# Fitting a helical minibinder to a DUF4130 protein

How can a small protein cover greasy side chains when charged ones lie all around them? Burying hydrocarbon is generally favorable, but pulling a charge out of water has a cost that a polar partner must repay. This site, on a DUF4130 domain-containing protein from Pseudomonadota, presents both kinds of surface.

The target sequence: MDLVTAETPILIFDGSFEGWLTCVFTIYENGWQHTPIVTIQAAHEVVPNFWQDTVTVATDEAKTLRVSDKLARVFGKFGKNGMRQLLWGFLSESPTVYSHLFGVVRFQLSNPNLDVWENYTHADVMAVSKLIKMVGRERHRMQAFVRFEQMQMPHTDKSVYFARVEPDFNVLPILHQHFKERYADQTWAIYDVKRGFGIYYAHDDPSEQVHIICDVDDEALLHPQQFYSKAEQQYQTLWQKYFTHVTIKERLNRKLHIQYLPKRYWKYLTEKMV

The starting three-helix binder, of 73 residues: NSDDDEFTVIILYINIARMSKEEKKVYQEAFLKVVEEELKKAGGEPSDEELNEIFKKAMVEAQRAVNKMRENS

Folding the sequences together gives this model.
Amino acid sequence: MDLVTAETPILIFDGSFEGWLTCVFTIYENGWQHTPIVTIQAAHEVVPNFWQDTVTVATDEAKTLRVSDKLARVFGKFGKNGMRQLLWGFLSESPTVYSHLFGVVRFQLSNPNLDVWENYTHADVMAVSKLIKMVGRERHRMQAFVRFEQMQMPHTDKSVYFARVEPDFNVLPILHQHFKERYADQTWAIYDVKRGFGIYYAHDDPSEQVHIICDVDDEALLHPQQFYSKAEQQYQTLWQKYFTHVTIKERLNRKLHIQYLPKRYWKYLTEKMV
Amino acid sequence: NSDDDEFTVIILYINIARMSKEEKKVYQEAFLKVVEEELKKAGGEPSDEELNEIFKKAMVEAQRAVNKMRENS
Repeated sequence: MDLVTAETPILIFDGSFEGWLTCVFTIYENGWQHTPIVTIQAAHEVVPNFWQDTVTVATDEAKTLRVSDKLARVFGKFGKNGMRQLLWGFLSESPTVYSHLFGVVRFQLSNPNLDVWENYTHADVMAVSKLIKMVGRERHRMQAFVRFEQMQMPHTDKSVYFARVEPDFNVLPILHQHFKERYADQTWAIYDVKRGFGIYYAHDDPSEQVHIICDVDDEALLHPQQFYSKAEQQYQTLWQKYFTHVTIKERLNRKLHIQYLPKRYWKYLTEKMV
Repeated sequence: NSDDDEFTVIILYINIARMSKEEKKVYQEAFLKVVEEELKKAGGEPSDEELNEIFKKAMVEAQRAVNKMRENS
């Protein structure tokens, strides 16, 4: 086995899901899917290899859509679990998972009538499945043991629940529905200090959506009330814009609006408040 | 609340975890701008489904803003 002549270049991508999909397209476009080992590395995790060329793959929307559509069809034959397993593999953030995930995709495309996730004899399936099990354990740990601090908002009777976490894996996306359902009647925020983003939910949010909060100062992480104030400010900014647009249609009945809106909310009816 | 929303959310979190602090700021600014514009176009109180579609569009446009930034660096 001649490693120099048998290998494709190492594909370097930006770490995004779409960048990885573009890598998959690039491999098949060049016929590299026939090489036994195809290596894909995220740019921030590059391991130098002086015996193998690299190629940087820029994310391409058209290529992403074509691969995404193909994978959704092929894995979707077996229910939603096929695509869910791919995405959970990404949540591991293992430096080697991107190559293994390609191996699983290649295996599935070569065996369109087989649910490849059930075939643990395949090395790439085994490798990703071990990582997925570790992601699942971290999810269960967080569901049971996230520690919230209860805080009182300034100028209100409302309590807000704040948690800082440093999970081994990127598990907030598979946790946010759990916390939304369990704490639907409360306002809470969870910040992943390792990955530098948080999620925020307000119980009186008409959208009933969990909002992602990024662009948080490092100092705010040390002072949960400062983090919450910034998260609440972003929520109030979005709500003010939503409320303004919705209620503009109802200004034809201004008497009704004034009658039912307490004076403390009048300051939010002007665009200067945004 | 379709199963497609689950995958869209997971993909968003995958991508945000890989953003720099500056990229996260650009993402959030672009996201909020799109939400504001789409709410204005809706003109009334959007349904839950319309609001979800607005957020999905905002996520796409915000990611495009980050991608453009990455192409120039």

All structures and binding effects here are computed predictions rather than measurements. Each design mutates the best one so far, called the parent. Mutated residues are the binder's, and the partners they touch are the target's.

## Helix 1 and its neighbors

In the start, Ala17 rests against Arg195, Lys24 hydrogen-bonds to that residue's backbone, and Lys40 touches His245. What impact does p.Ala17Val/p.Lys24Gln/p.Lys40Glu have? Predicted binding strength decreases. Val17 adds Phe197, but Gln24 bonds to Asp215's backbone instead, and Glu40 only grazes His245. The binder's Tyr13 also loses two hydrogen bonds, which may contribute.

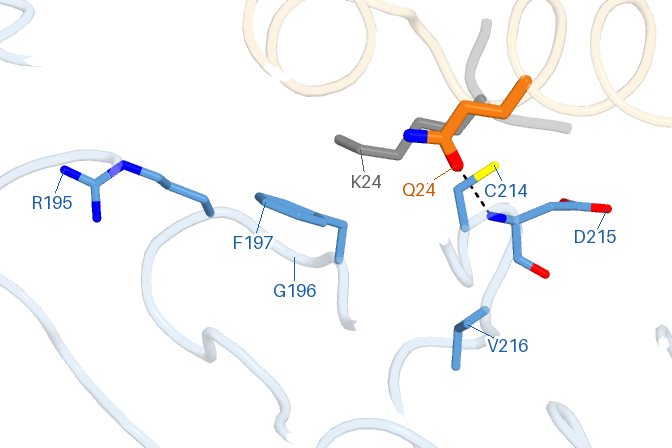
The p.Lys24Gln site near Arg195 and Asp215, with the old side chain gray, the new one orange and target residues blue. Throughout, dashed lines are the polar contacts of just the one model drawn; the text follows the consensus of the predictions, so the two can differ.

Tyr13 lies against Pro173, Phe197 and Ile212, Glu36 pairs with Lys241, Leu39 touches Tyr242, and loop residue Glu45 touches Val246. Does p.Tyr13Arg/p.Glu36Arg/p.Leu39Met/p.Glu45Met tend to improve or spoil binding? It is predicted to spoil it badly, and no reliable bound arrangement emerges. Plausible causes are a charge in a greasy patch and an arginine facing Lys241.

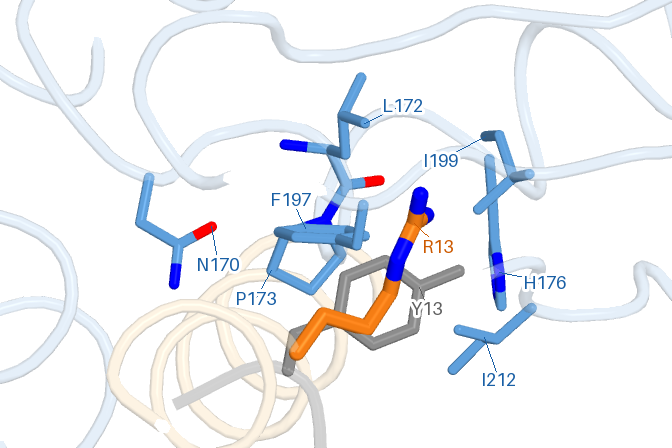
The p.Tyr13Arg site near Pro173, Phe197 and Ile212, with the variant overlaid on the parent's pose.

Glu6 forms a salt bridge with Arg84. Does p.Glu6Trp help or hurt? It hurts predicted binding greatly. Tryptophan lies against Arg84 but cannot balance its charge, and the binder's Ile10 and Tyr13 lose contacts, suggesting that the bulky ring unsettles the helix's fit.

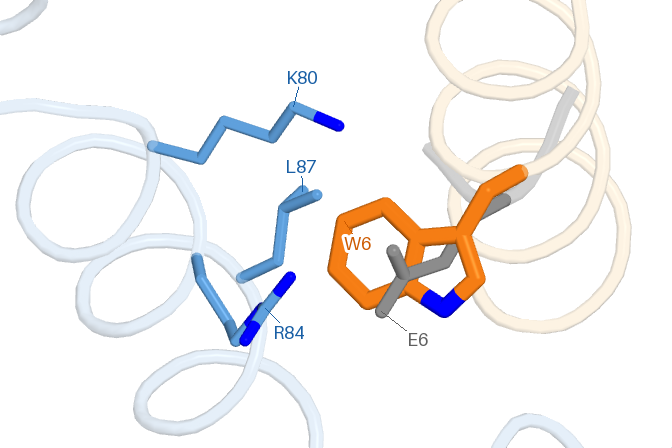
The p.Glu6Trp site beside Lys80, Arg84 and Leu87.

Arg18 touches Gly15, pairs with the target's Glu45 and hydrogen-bonds to Tyr98. Is p.Arg18Ile worse than the parent? No, it is predicted to bind better and becomes the parent. Isoleucine keeps only Gly15, while the binder's Lys21 gains a salt bridge to Asp218. Perhaps arginine's bonds do not repay its removal from water, though the contacts leave this unsettled.

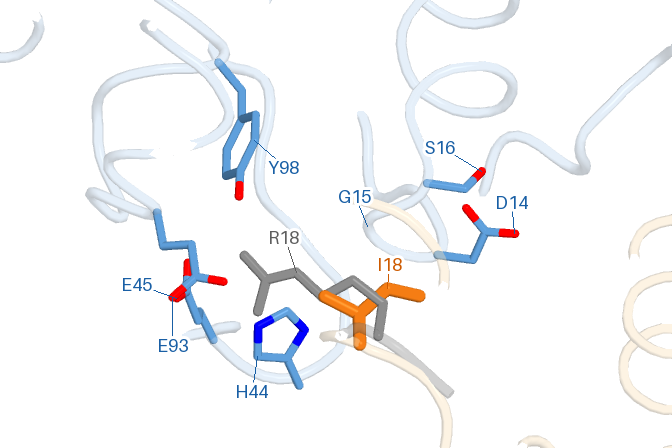
The p.Arg18Ile site near the target's Gly15, Glu45 and Tyr98.

## Around the target's Ile212 and Leu87

Val9 touches Pro173 and His176, Gln28 bonds to the backbone at Ile212 and Cys214, and Met59 has no steady partner. How does p.Val9Phe/p.Gln28Leu/p.Met59Leu affect binding? Predicted strength increases, and all three carry forward. In a shifted pose, Phe9 and Leu28 both reach Ile212, Leu28 also meets Leu238, and Leu59 touches Glu18. Broader nonpolar coverage probably helps, though the credit cannot be divided.

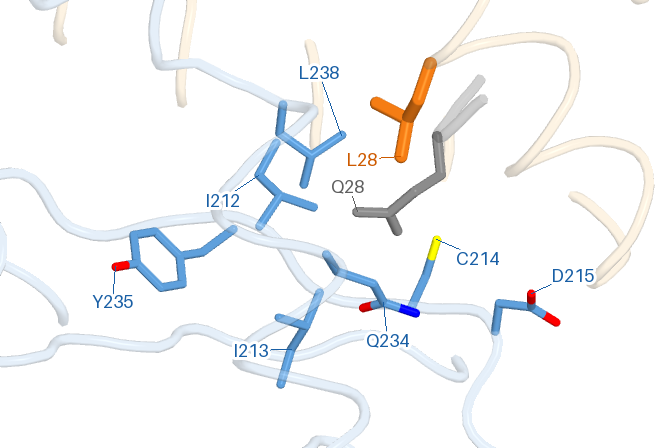
The p.Gln28Leu site near Ile212, Cys214 and Leu238.

Phe9 now spans Pro173, His176 and Ile212, and Leu12 touches Ile212. Phe31 has no steady partner, while the binder's Glu61 sits near the target's Glu61. Does p.Phe9Ile/p.Leu12Met/p.Phe31Arg/p.Glu61Lys improve or spoil binding? It spoils it severely in the prediction. The pose moves, Ile9 keeps only His176, Met12 holds Ile212, Arg31 grazes it, and Lys61 finds no partner. Losing two aromatic rings may outweigh any relief of repulsion.

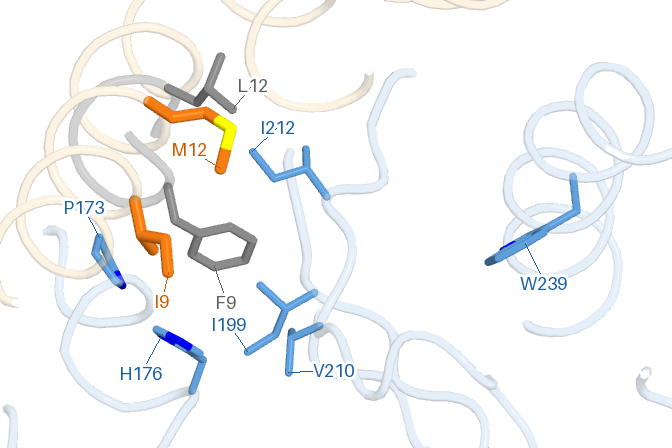
The p.Phe9Ile/p.Leu12Met sites near Pro173, His176 and Ile212.

Leu12 and Tyr13 share Ile212, Tyr13 also reaches Ile199 and Gly198, and Lys24 bonds to Arg195's backbone. Does p.Leu12Trp/p.Tyr13Asn/p.Lys24Tyr help or hurt? It hurts, with a large predicted loss. Trp12 keeps Ile212, but Asn13 covers less and Tyr24 loses contact. The shifted binder's Asn15 also gives up its bond to Phe17's backbone, so several lost anchors may add up.

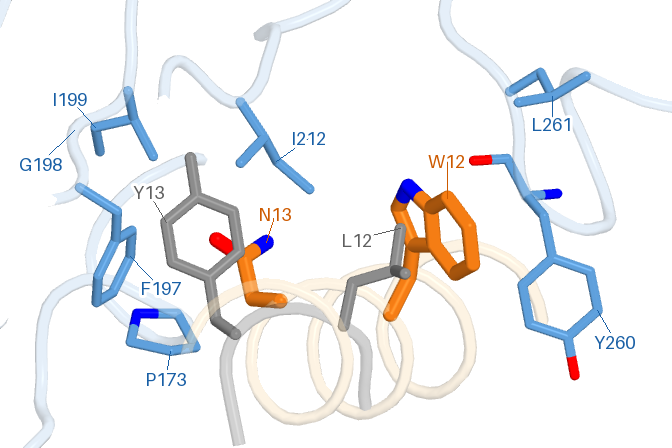
The p.Leu12Trp/p.Tyr13Asn sites near Phe197, Ile199 and Ile212.

Asp3 touches Lys80, Phe7 covers Met83, Arg84 and Leu87, Glu36 pairs with Lys241, and loop residue Ser47 grazes Lys249. Is p.Asp3Met/p.Phe7Met/p.Glu36Pro/p.Ser47His worse than the parent? Yes, predicted binding is weaker. Met7 keeps Met83 and Leu87, but Met3 makes only glancing contacts, and Pro36 and His47 make no steady ones. Proline, lacking a backbone hydrogen-bond donor, may also distort helix 2.

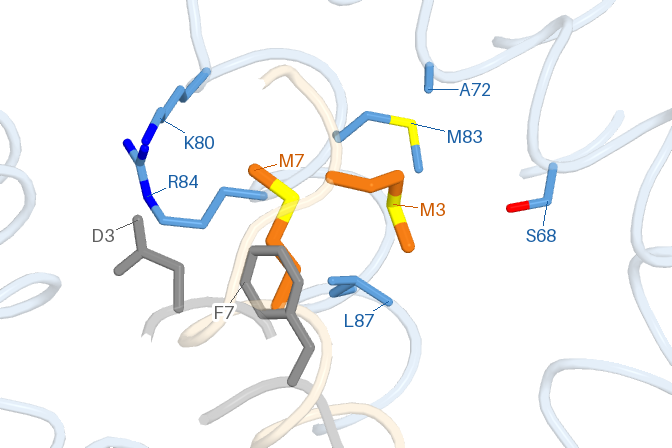
The p.Asp3Met/p.Phe7Met sites near Lys80, Met83 and Leu87.

Phe7 and Ile11 share Leu87, Leu32 touches Leu238, and Arg70 brushes Asp14. What is the impact of p.Phe7Leu/p.Ile11Leu/p.Leu32Glu/p.Arg70Ile? Predicted strength falls steeply. Leu11 keeps its partners, Leu7 retains only Leu87, and Ile70 loses touch. Glu32 trades Leu238 for a salt bridge with Lys241, which apparently cannot offset the thinner nonpolar packing.

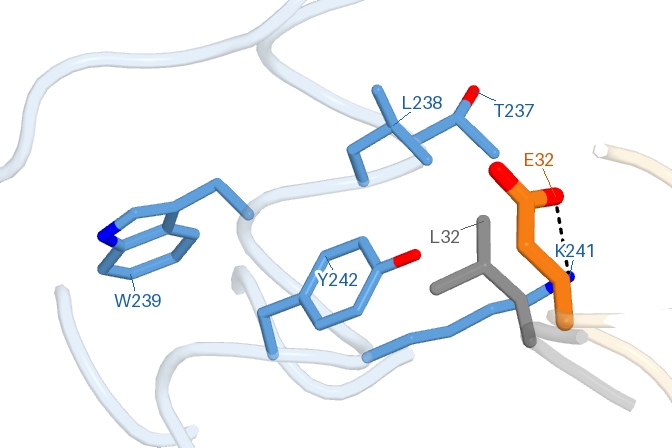
The p.Leu32Glu site near Leu238 and Lys241.

## The Phe197 patch and helix 3

Ile16 rests on Phe197, Arg64 pairs with Asp60, and Asn67 hydrogen-bonds to Asp14. Does p.Ile16Trp/p.Arg64Tyr/p.Asn67Arg tend to improve or spoil binding? It is expected to spoil it considerably. Trp16 adds Gly196 and Cys214, but the pose shifts, Tyr64 has no partner, and Arg67 touches Thr59 instead. Tryptophan's bulk or the two broken polar links could be responsible.

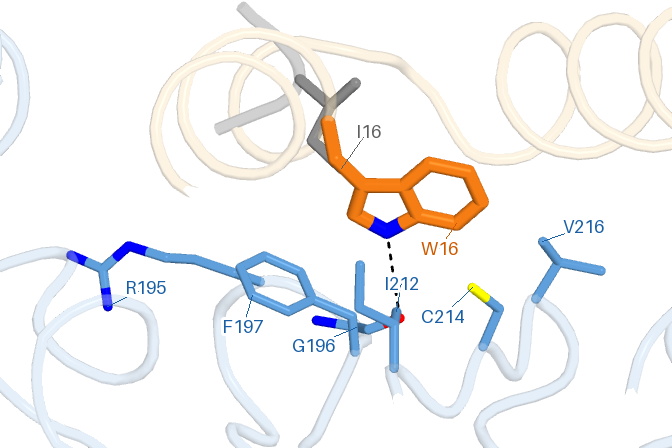
The p.Ile16Trp site near Gly196, Phe197 and Cys214.

Ile11 touches Phe17 and Leu87, Tyr13 occupies the Phe197 patch, Ala30 has no steady partner, and the two Glu61 residues remain close. Does p.Ile11Thr/p.Tyr13Leu/p.Ala30Arg/p.Glu61Arg help or hurt? It helps predicted binding, giving a new parent. Thr11 keeps Phe17, Leu13 keeps Pro173, Phe197 and Ile212, and Arg30 stays unpartnered. Arg61 turns repulsion into a salt bridge, and the shifted binder engages Lys255, Arg264 and Tyr265. Either development may contribute.

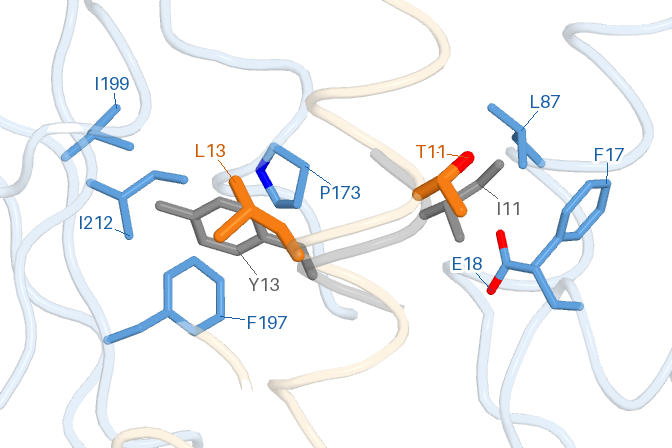
The p.Ile11Thr/p.Tyr13Leu sites near Phe17, Leu87 and Phe197.

Lys21 grazes Asp215, Leu51 touches Pro262 and Arg264, Gln63 touches Asp14 and Ser16, and Arg64 bonds to Thr59's backbone. Is p.Lys21Arg/p.Leu51Met/p.Gln63Ile/p.Arg64Leu worse than the parent? No, their predictions are comparable, and the parent stays. Arg21 settles against Asp215, Met51 loses contact, and Ile63 and Leu64 touch Thr59. Small gains and losses may cancel.

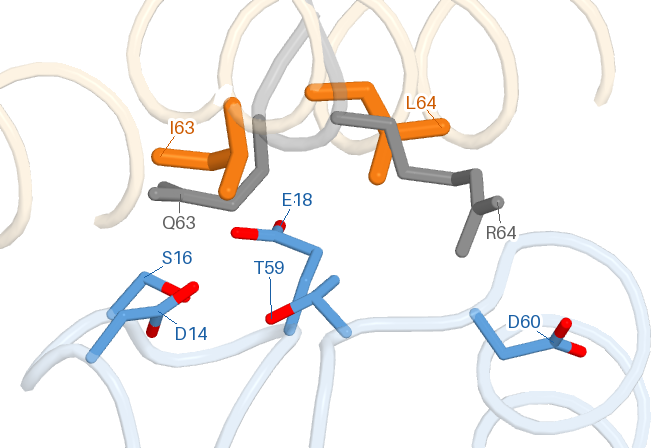
The p.Gln63Ile/p.Arg64Leu sites near Asp14, Ser16 and Thr59.

## The loop and the flanking helices

Pro46, in the loop after helix 2, touches Pro262. What impact does p.Pro46Ile have? Predicted strength is essentially unaffected, so the parent remains. Isoleucine makes no steady contact, suggesting that this one contributes little.

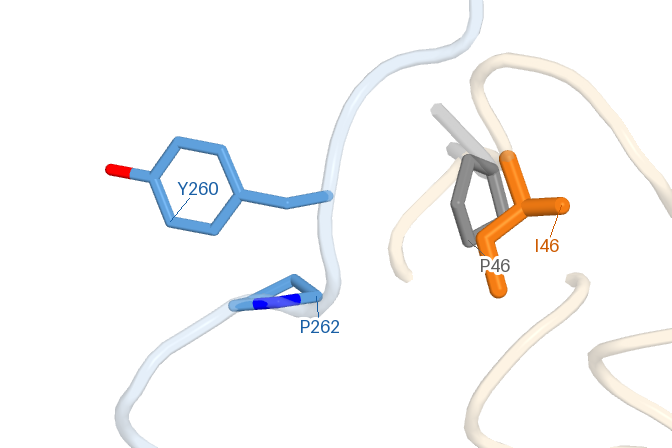
The p.Pro46Ile site near Tyr260 and Pro262.

Phe7 touches Phe17, Met83 and Leu87, Leu13 sits on Phe197, Glu36 now pairs with Lys255, and Leu51 touches Pro262. Does p.Phe7Tyr/p.Leu13Gln/p.Glu36Leu/p.Leu51Ile improve or spoil binding? It seems to do neither in the prediction and is not kept. Tyr7 loses Met83, while Gln13 keeps leucine's partners and adds a backbone bond to Asn170. Leu36 moves to Trp239 and Tyr242, and Ile51 to Lys255, so fresh packing may compensate.

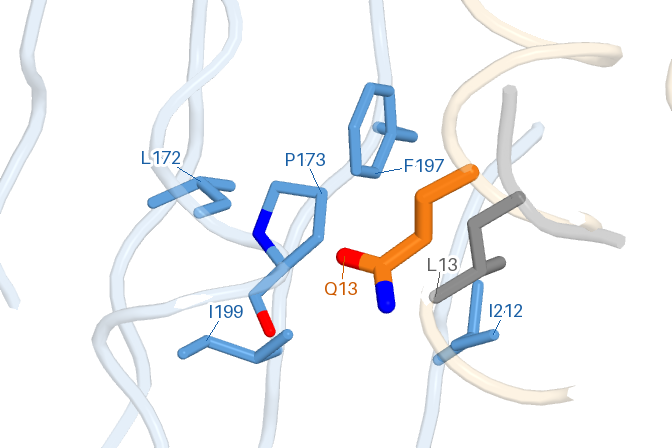
The p.Leu13Gln site near Pro173, Phe197 and Ile212.

Lys24 bonds to Arg195's backbone, the binder's Glu45 has no steady partner, and Leu59 touches Glu18. Does p.Lys24Leu/p.Glu45Phe/p.Leu59Tyr help or hurt? It hurts predicted binding sharply. Leu24 touches Cys214 instead, Phe45 finds nothing, and Tyr59 only brushes Tyr260. As the pose shifts, the binder's Asn15 again loses its bond to Phe17, so lost backbone anchors are a plausible cause.

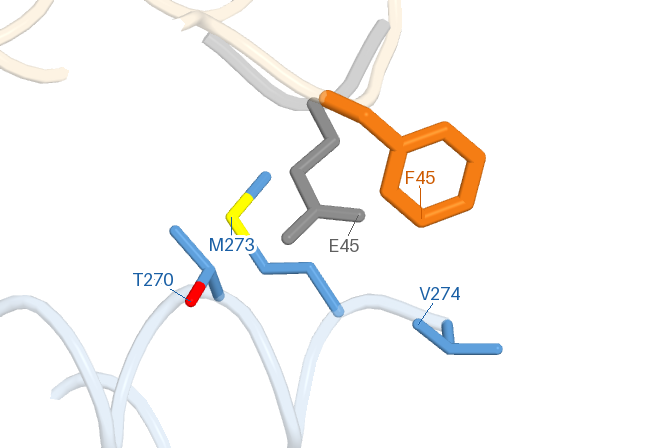
The p.Glu45Phe site near Thr270, Met273 and Val274, with the parent overlaid on the new pose.

Ile14 nestles against Leu87, Phe90 and Leu91. Is p.Ile14Val worse than the parent? No, they are predicted to be comparable, and isoleucine stays. Valine, one carbon smaller, loses Leu87 but keeps the other two, which apparently suffices.

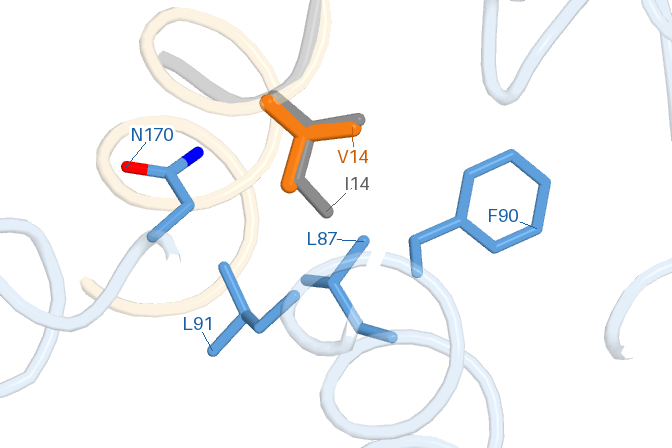
The p.Ile14Val site beside Leu87, Phe90 and Leu91.

Leu28 touches Cys214, Leu51 touches Pro262, Leu59 touches Glu18, and Glu53 lies near the like-charged Asp69. How does p.Leu28Arg/p.Leu51Ala/p.Glu53Val/p.Leu59Asn affect binding? Predicted strength decreases greatly, and the parent stands. Arg28 only grazes Cys214 and Asp215, and the other three have no steady partners. Removing three leucines probably costs more than easing one repulsion returns.

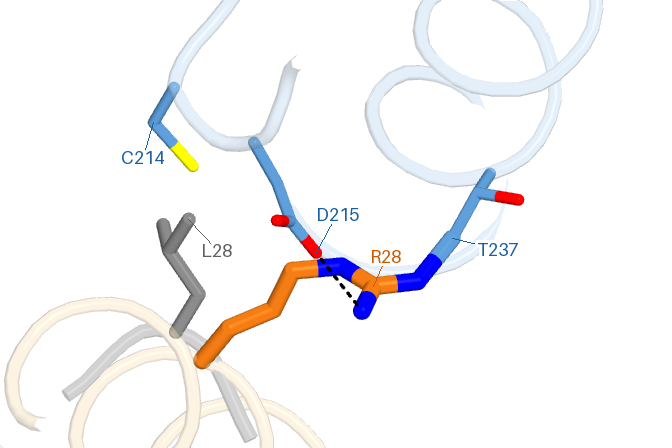
The p.Leu28Arg site near Cys214 and Asp215, with the parent overlaid on the new pose.

## What the target wants

The best design carries p.Val9Phe/p.Ile11Thr/p.Tyr13Leu/p.Arg18Ile/p.Gln28Leu/p.Ala30Arg/p.Met59Leu/p.Glu61Arg. It is predicted to bind far better than the start, with a confidently modelled interface.

Its sequence: NSDDDEFTFITLLINIAIMSKEEKKVYLERFLKVVEEELKKAGGEPSDEELNEIFKKALVRAQRAVNKMRENS

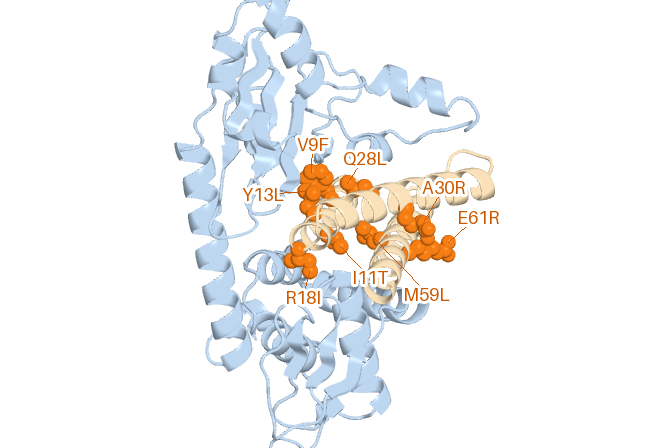
The final complex, with the target pale blue, the binder pale orange and side chains that differ from the start as orange spheres.

The predictions favor a largely nonpolar helix 1: aromatic rings at binder positions 7 and 9, and aliphatic side chains at 10, 14 and 16, covering the target's Leu87, Leu91, Pro173, Phe197 and Ile212. Position 13 suits leucine and can accommodate glutamine, while 18 prefers isoleucine to arginine. Leucines at 28 and 59 accompany improvement, and the binder's Phe31, Leu32 and Phe55 cover the target's Tyr268.

Around this core, the predictions favor well-placed polar groups: the binder's Glu6 by His176, Asn15 and Lys24 bonding to target backbone, and Arg61 opposite the target's Glu61. They argue against tryptophan at 6 and, less certainly because those mutations come in groups, against replacing Lys24, putting proline in helix 2, or adding charge at 13, 28, 31 or 32.